Designing a nanobody against archaeal Gar1

Target, the archaeal H/ACA RNA-protein complex protein Gar1: MLVLGKVIRVTREGRLIVKARAVPKLGADVYDSAANLVGLVYDIIGPVSSPYVVVKVTSPRIRKPHYLLNRLLYATEVARRLRGVRR

Starting nanobody: QVKLEESGGGLVQAGGSLRLSCAASGSVSRIATIGWFRQAPGKEREFVADINWVFGPTYYADSVKGRFTIYRDNYKNTVYLQMNSLKPEDTAVYYCNALIRGSEASYWGQGTQVTVSS

Predicted complex (target, then binder):
């Protein structure tokens, strides 16, 4: 797994905005520091020199993902095949 | 692609115990997490406990810590919820959920009723 970066914002839709330390593949699985699946890489936005990653939260335990603010997230280096992943 | 079958619910007196089972079948190789949620009449579904399928850490809602234990059978695709010191407020339909790697969706069982009488 690669270190994705810190969560800097939660959107109104409940998605996580991560200031990227590394650029993942779309649809890569995203984990917290305890190796629990949080969700997947939904989009990559911003300029090439300072990218941000949009994470879609898929874990039903995570009802209010704001507790993840300022936490590091981790992504798989190889994207899984996904339905509904958008850029 | 994953089917979940809950069992073990029933009627029990306060202070008693029950063990719930969640049997997973189908495309089980992608399961990341199996957990239990519950819903009482007129309330939102709430988290009870889950277990990381690959690495093994467990998590509990504060309301059940010390009373409930979640564990996996290593030889079966089955997760158990041991519920001890049951209280009337534990009365609910208990649902199993499987969170799948590489998917935007998870899978839910049909639910099993747990009723705790005072």

Numbering is sequential along each chain, and residues are the binder's unless labelled as the target's. Everything said here about structure and binding came from computation, not experiment.

The site spanned strands and loops of Gar1. Framework residues F37, F47 and W108 covered target P60 and R61, while R45 made a backbone hydrogen bond to target R63. In CDR2, D50 formed a salt bridge with target R61, and F55 touched target A35. In CDR3, L99 lay against target L37, and E104 paired with target K56. Each candidate was compared with the baseline, the best design up to that point.

Candidate 1. N52L, L99I and E104D were computed to be strongly unfavorable. No reliable pose emerged. Leucine could not make N52's hydrogen bonds to target A35 and N36, isoleucine altered the shape beside target L37, and aspartate had less reach toward target K56. Any of these could have mattered.

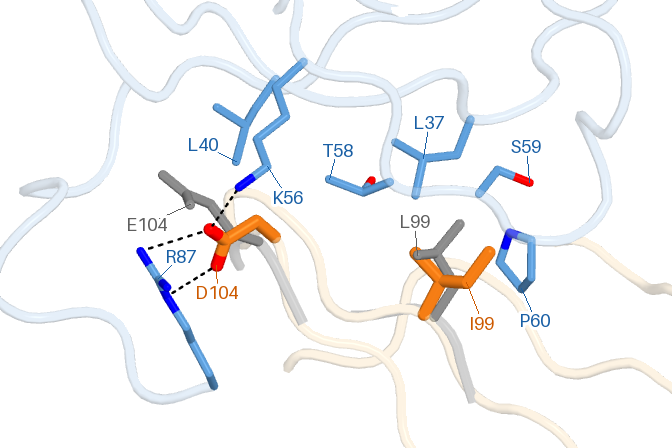
E104D and L99I near target K56 and L37, with old side chains gray, new ones orange and target residues blue. These views use one predicted model apiece and draw its polar contacts as dashes; the text follows the consensus of the predictions, so the two can differ.

Candidate 2. V28T with S106Q had a large negative predicted effect. The complex could not be modelled confidently. V28 in CDR1 had made no lasting contact and S106 in CDR3 had only grazed target P60, so the contacts did not explain this.

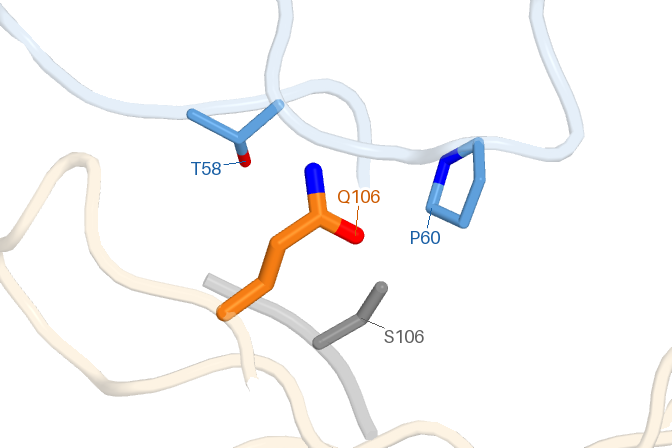
S106Q beside target T58 and P60.

Candidate 3. R30P, P57N and L99V were computed to be favorable and became the baseline. Proline removed a positive charge near target R80, plausibly easing repulsion. N57 hydrogen-bonded to the backbone of target A35, and the smaller V99 sat against target L37 and P60. The pose shifted: T33 replaced A32 on target L37, F55 gained target M1 and Y31, and Y59 left target N36. Credit belonged to the set.

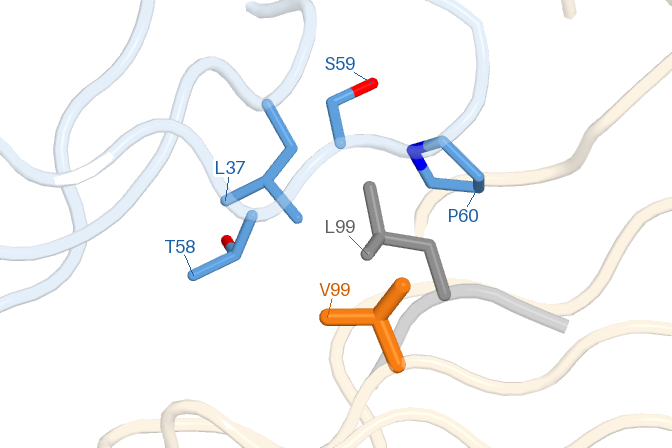
L99V with target L37, T58, S59 and P60.

Candidate 4. For V28T and F55L, the predicted effect was strongly negative. The pose became uncertain. Leucine replaced a ring that had spanned target M1, Y31, A35 and T76, but V28T had already accompanied one lost pose, so either could have been responsible.

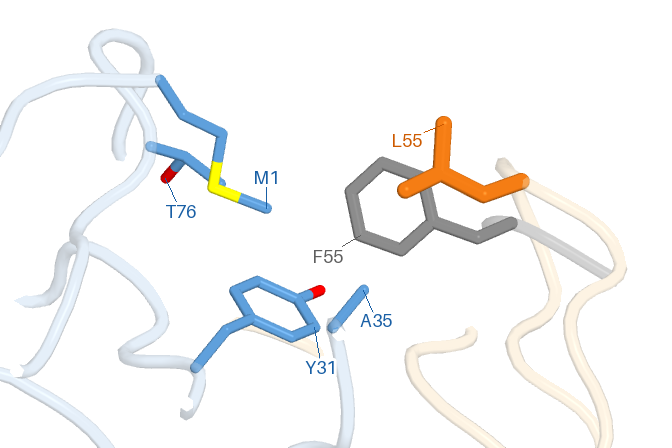
F55L among target M1, Y31, A35 and T76.

Candidate 5. F55L and T58K were computed to be highly unfavorable. Again no dependable pose was found. Besides losing the ring, CDR2 gained a positive charge at a position without steady contact, possibly a poor match for this arginine-rich site.

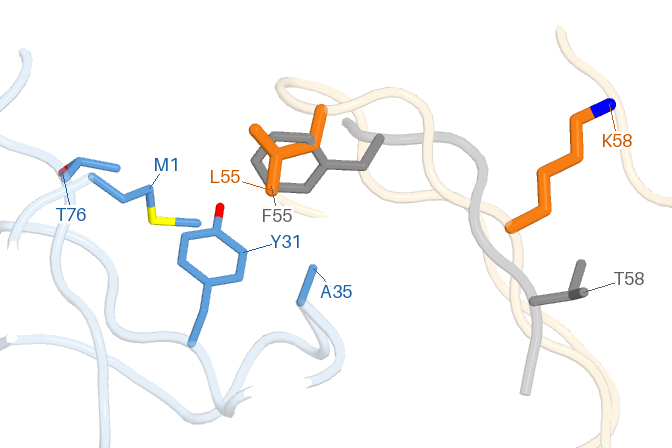
F55L and T58K, with target M1, Y31, A35 and T76.

Candidate 6. V54I, F55L and E104S gave a large negative predicted effect. I54 lost valine's faint contact with target Y31, and L55 merely brushed target A35. S104 still touched target K56, but without the salt bridge or the contact with target Y42. Packing also thinned at target P60 and R61, although Y59 regained target N36.

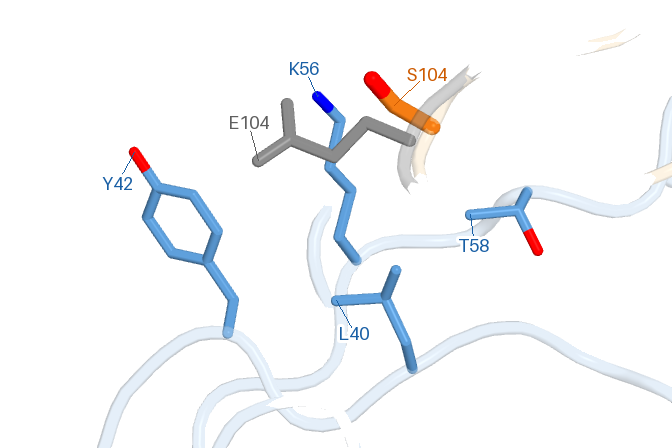
E104S near target Y42 and K56.

Candidate 7. Combining V28T, F55L and T58K was computed to be very unfavorable. As with the pairs in candidates 4 and 5, there was no trustworthy pose, and the substitutions could not be separated.

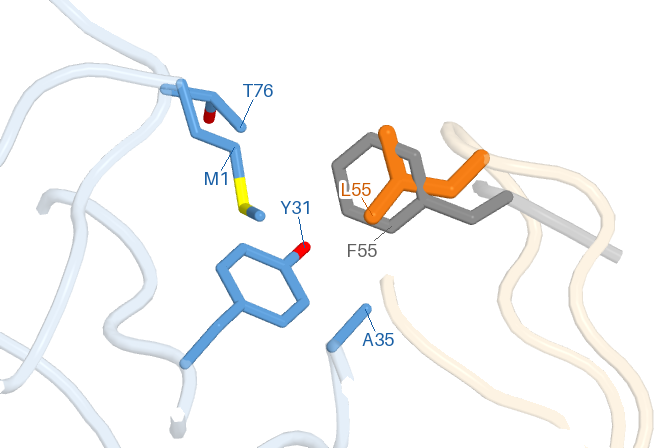
F55L next to target M1, Y31, A35 and T76.

Candidate 8. The predicted effect of N52K, G102F and S103V was sharply negative. No convincing complex formed in the model. N52 and S103 had made only light contacts, but G102 had hydrogen-bonded through its backbone to target D29. A large ring there may have obstructed that close approach.

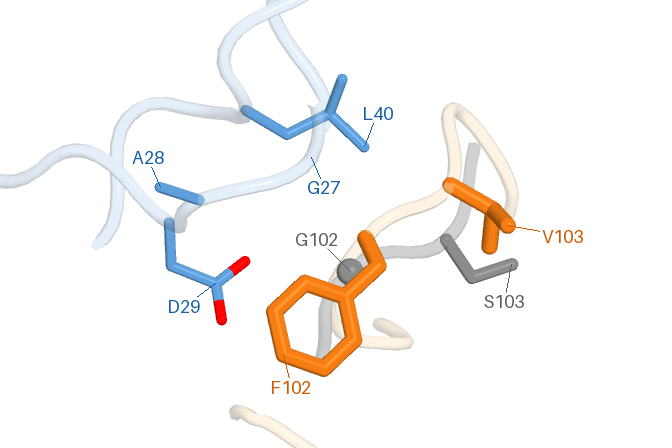
G102F and S103V laid onto the earlier pose, near target D29 and L40.

Candidate 9. V54I, N57P and V99L were computed to be strongly unfavorable. The pose was unresolved. Two substitutions reversed parts of candidate 3, removing the asparagine that bonded to target A35 and enlarging the residue on target L37 and P60. V54I added bulk near target Y31.

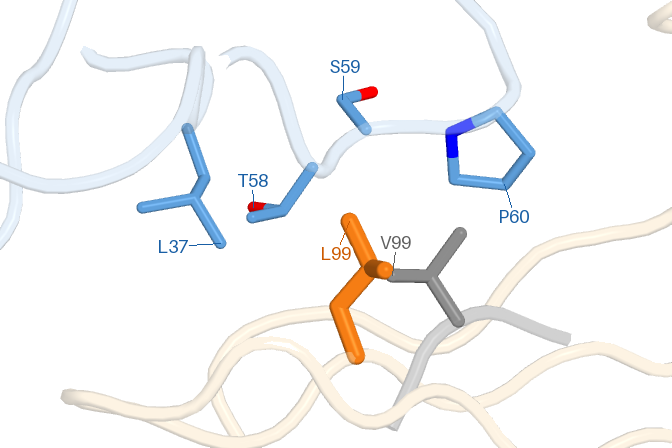
V99L against target L37 and P60.

Candidate 10. W53L and E104S had a positive predicted effect, and both were carried forward. Neither residue at CDR2 position 53 held a steady contact. Serine gave up the salt bridge to target K56 while still resting against it. The contacts did not explain the gain, but that charge pair was evidently dispensable.

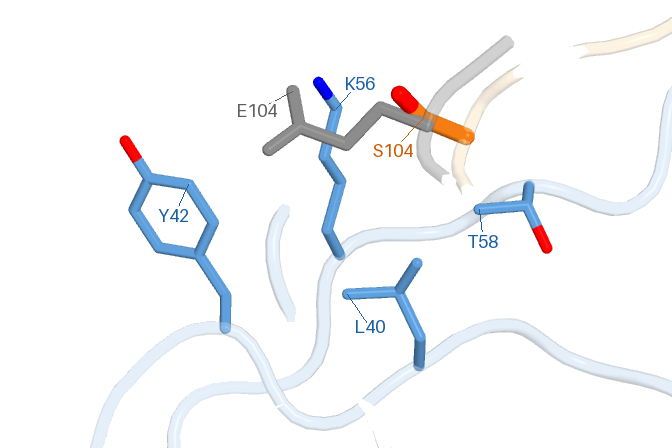
E104S with target L40, Y42, K56 and T58.

Candidate 11. V54I, F55L and R101A were computed to be highly unfavorable. I54 grazed target D29 and Y31, L55 kept only target Y31, and alanine removed R101's salt bridge to target D29. N52 switched its hydrogen bond from target A35 to Y31, and N57 lost its bonds to target A34 and N36.

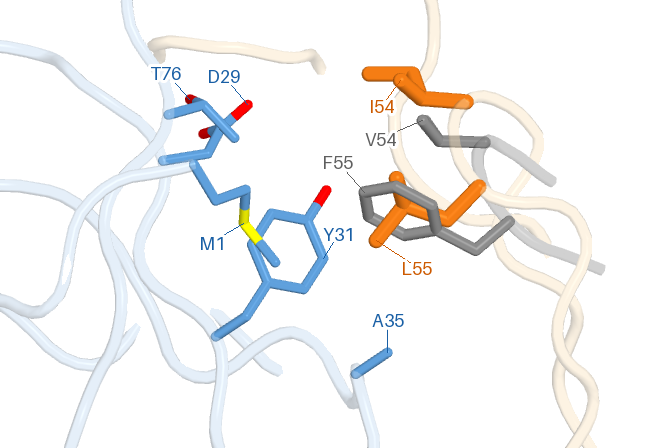
F55L and V54I near target D29, Y31 and A35.

Candidate 12. For D50W, F55V and R101M, the predicted effect was large and negative. The binder could not be placed reliably. The set removed salt bridges to target R61 and D29 and shrank the side chain on target Y31, probably too much to lose at once.

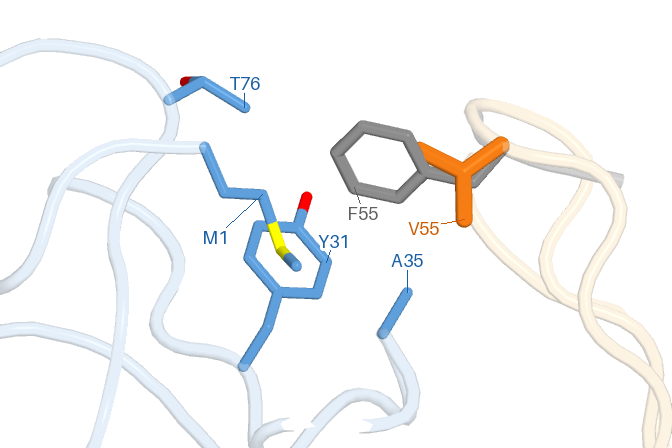
F55V laid onto the earlier pose, beside target Y31 and A35.

Candidate 13. A32I, F55L and R101A were computed to be favorable, giving a new baseline. In CDR1, isoleucine pressed against target D29 and L37, which alanine had scarcely reached. L55 rested on target Y31, and N52 hydrogen-bonded to it. A101 lost the salt bridge but met target R80, while G102 gained a backbone-to-backbone hydrogen bond with target R83. Candidate 11 differed only in carrying V54I instead of A32I, so the contrast lay in filling space at 32, keeping valine at 54, or both.

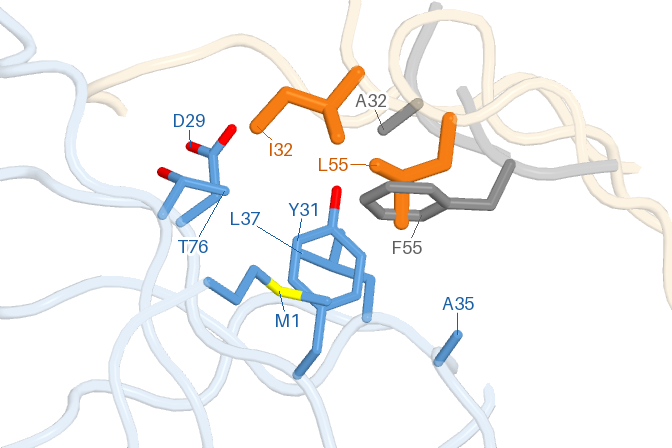
F55L and A32I with target D29, Y31 and L37.

Candidate 14. Y59Q, A101W and S103W had a strongly negative predicted effect. W101 added a hydrogen bond to the backbone of target G27, while W103 made little contact. Q59 touched target N36 instead of R61, and D50 lost its salt bridge to target R61. That loss probably outweighed the additions.

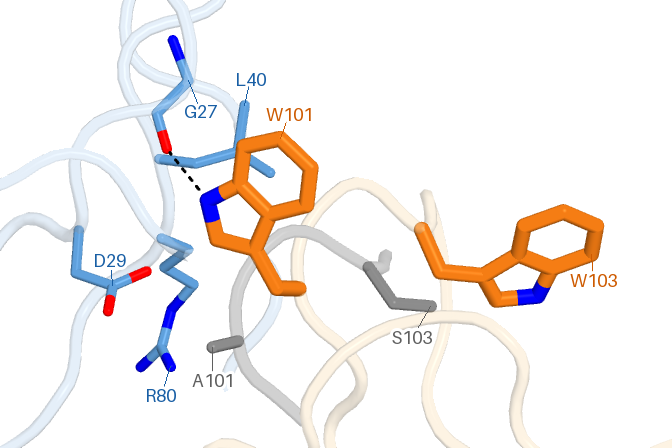
A101W and S103W near target G27, L40 and R80.

Candidate 15. A101Y with G102W was computed to be very unfavorable. Y101 contacted target G27, R80 and L82, and W102 lay on target L26, G27 and L82. However, the backbone bond to target R83 disappeared, as did S104's hydrogen bond and packing with target K56. The rings may have displaced CDR3.

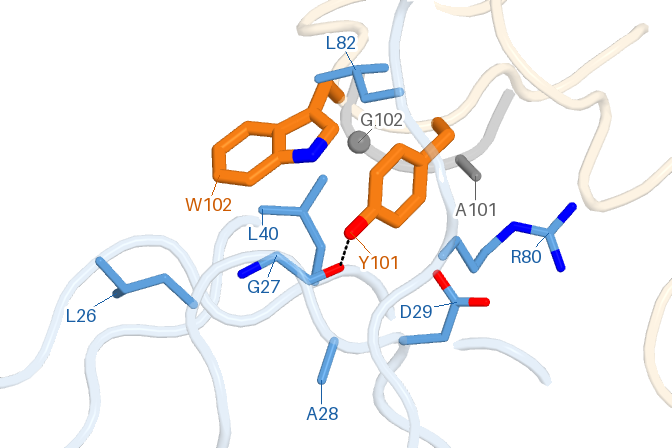
G102W and A101Y with target L26, G27, R80 and L82.

Candidate 16. The predicted effect of D50Y and N97A was heavily negative. No credible pose remained. Tyrosine could not replace the charge facing target R61, and alanine shortened the CDR3 side chain on target P60. Together with candidates 12 and 14, this suggested that the D50 salt bridge mattered.

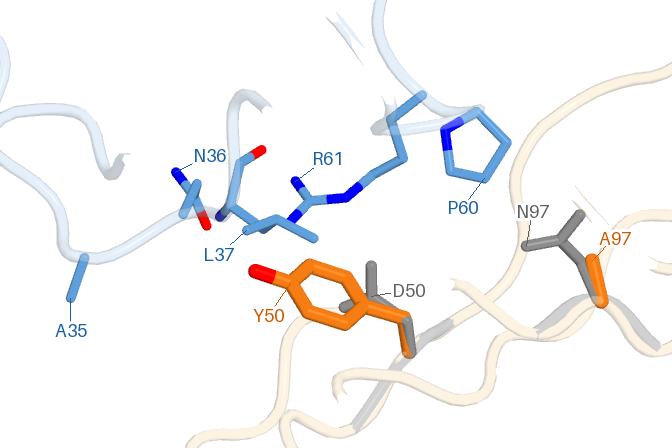
D50Y and N97A laid onto the earlier pose, near target P60 and R61.

Candidate 17. L55I, S103F and S104R were computed to be unfavorable. Contacts grew: I55 added target A35, F103 reached target R83 and G84, and R104 touched target Y42 and bonded to the backbone of target R83. Yet arginine replaced serine's hydrogen bond to target K56 with a like charge, a possible source of repulsion.

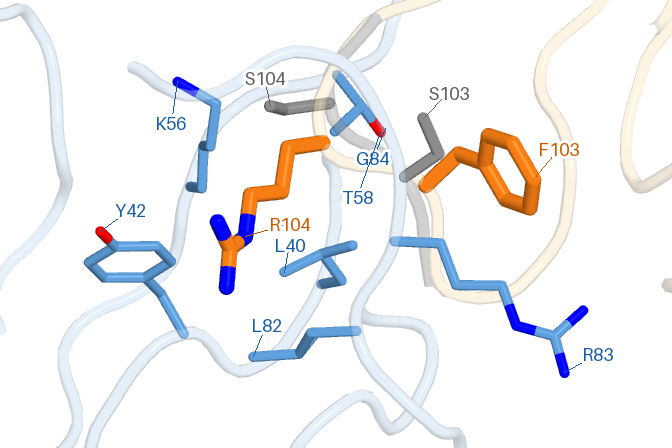
S104R and S103F near target Y42, K56 and R83.

Candidate 13 was the best design, with a confidently modelled interface and a large predicted improvement over the start. It carried R30P, A32I, W53L, F55L, P57N, L99V, R101A and E104S.

Final nanobody: QVKLEESGGGLVQAGGSLRLSCAASGSVSPIITIGWFRQAPGKEREFVADINLVLGNTYYADSVKGRFTIYRDNYKNTVYLQMNSLKPEDTAVYYCNAVIAGSSASYWGQGTQVTVSS

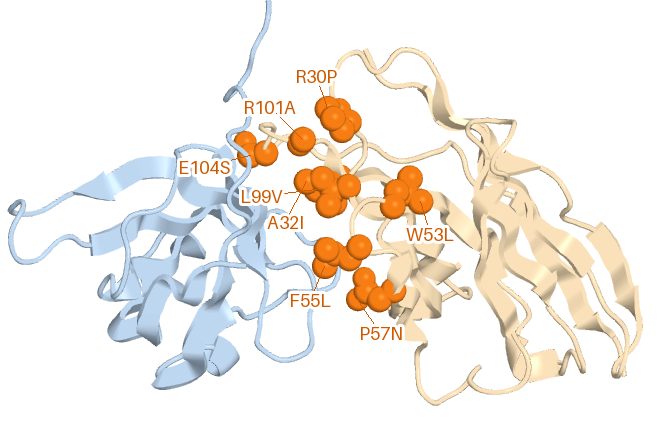
The final complex, with target pale blue, binder pale orange and side chains differing from the start as orange spheres.

The predictions favored an aromatic cover for target P60 and R61, supplied by F37, F47, Y59 and W108, with an acidic D50 to pair with that arginine. They favored aliphatic side chains at 32 and 99 around target L37, a hydrophobic residue at 55 on target Y31, and asparagines at 52 and 57 for hydrogen bonds to target Y31 and A35. Small residues suited the CDR3 tip: A101 on target R80, G102 along the backbone of target R83, and S104 at target K56.

The predictions argued against aromatics at 50 or 101–103, and every candidate with V28T, V54I or T58K fared poorly. Since substitutions always came in groups, these preferences remained inferences. Leucine at 55 was acceptable in only one combination, and extra contacts did not ensure better predicted binding.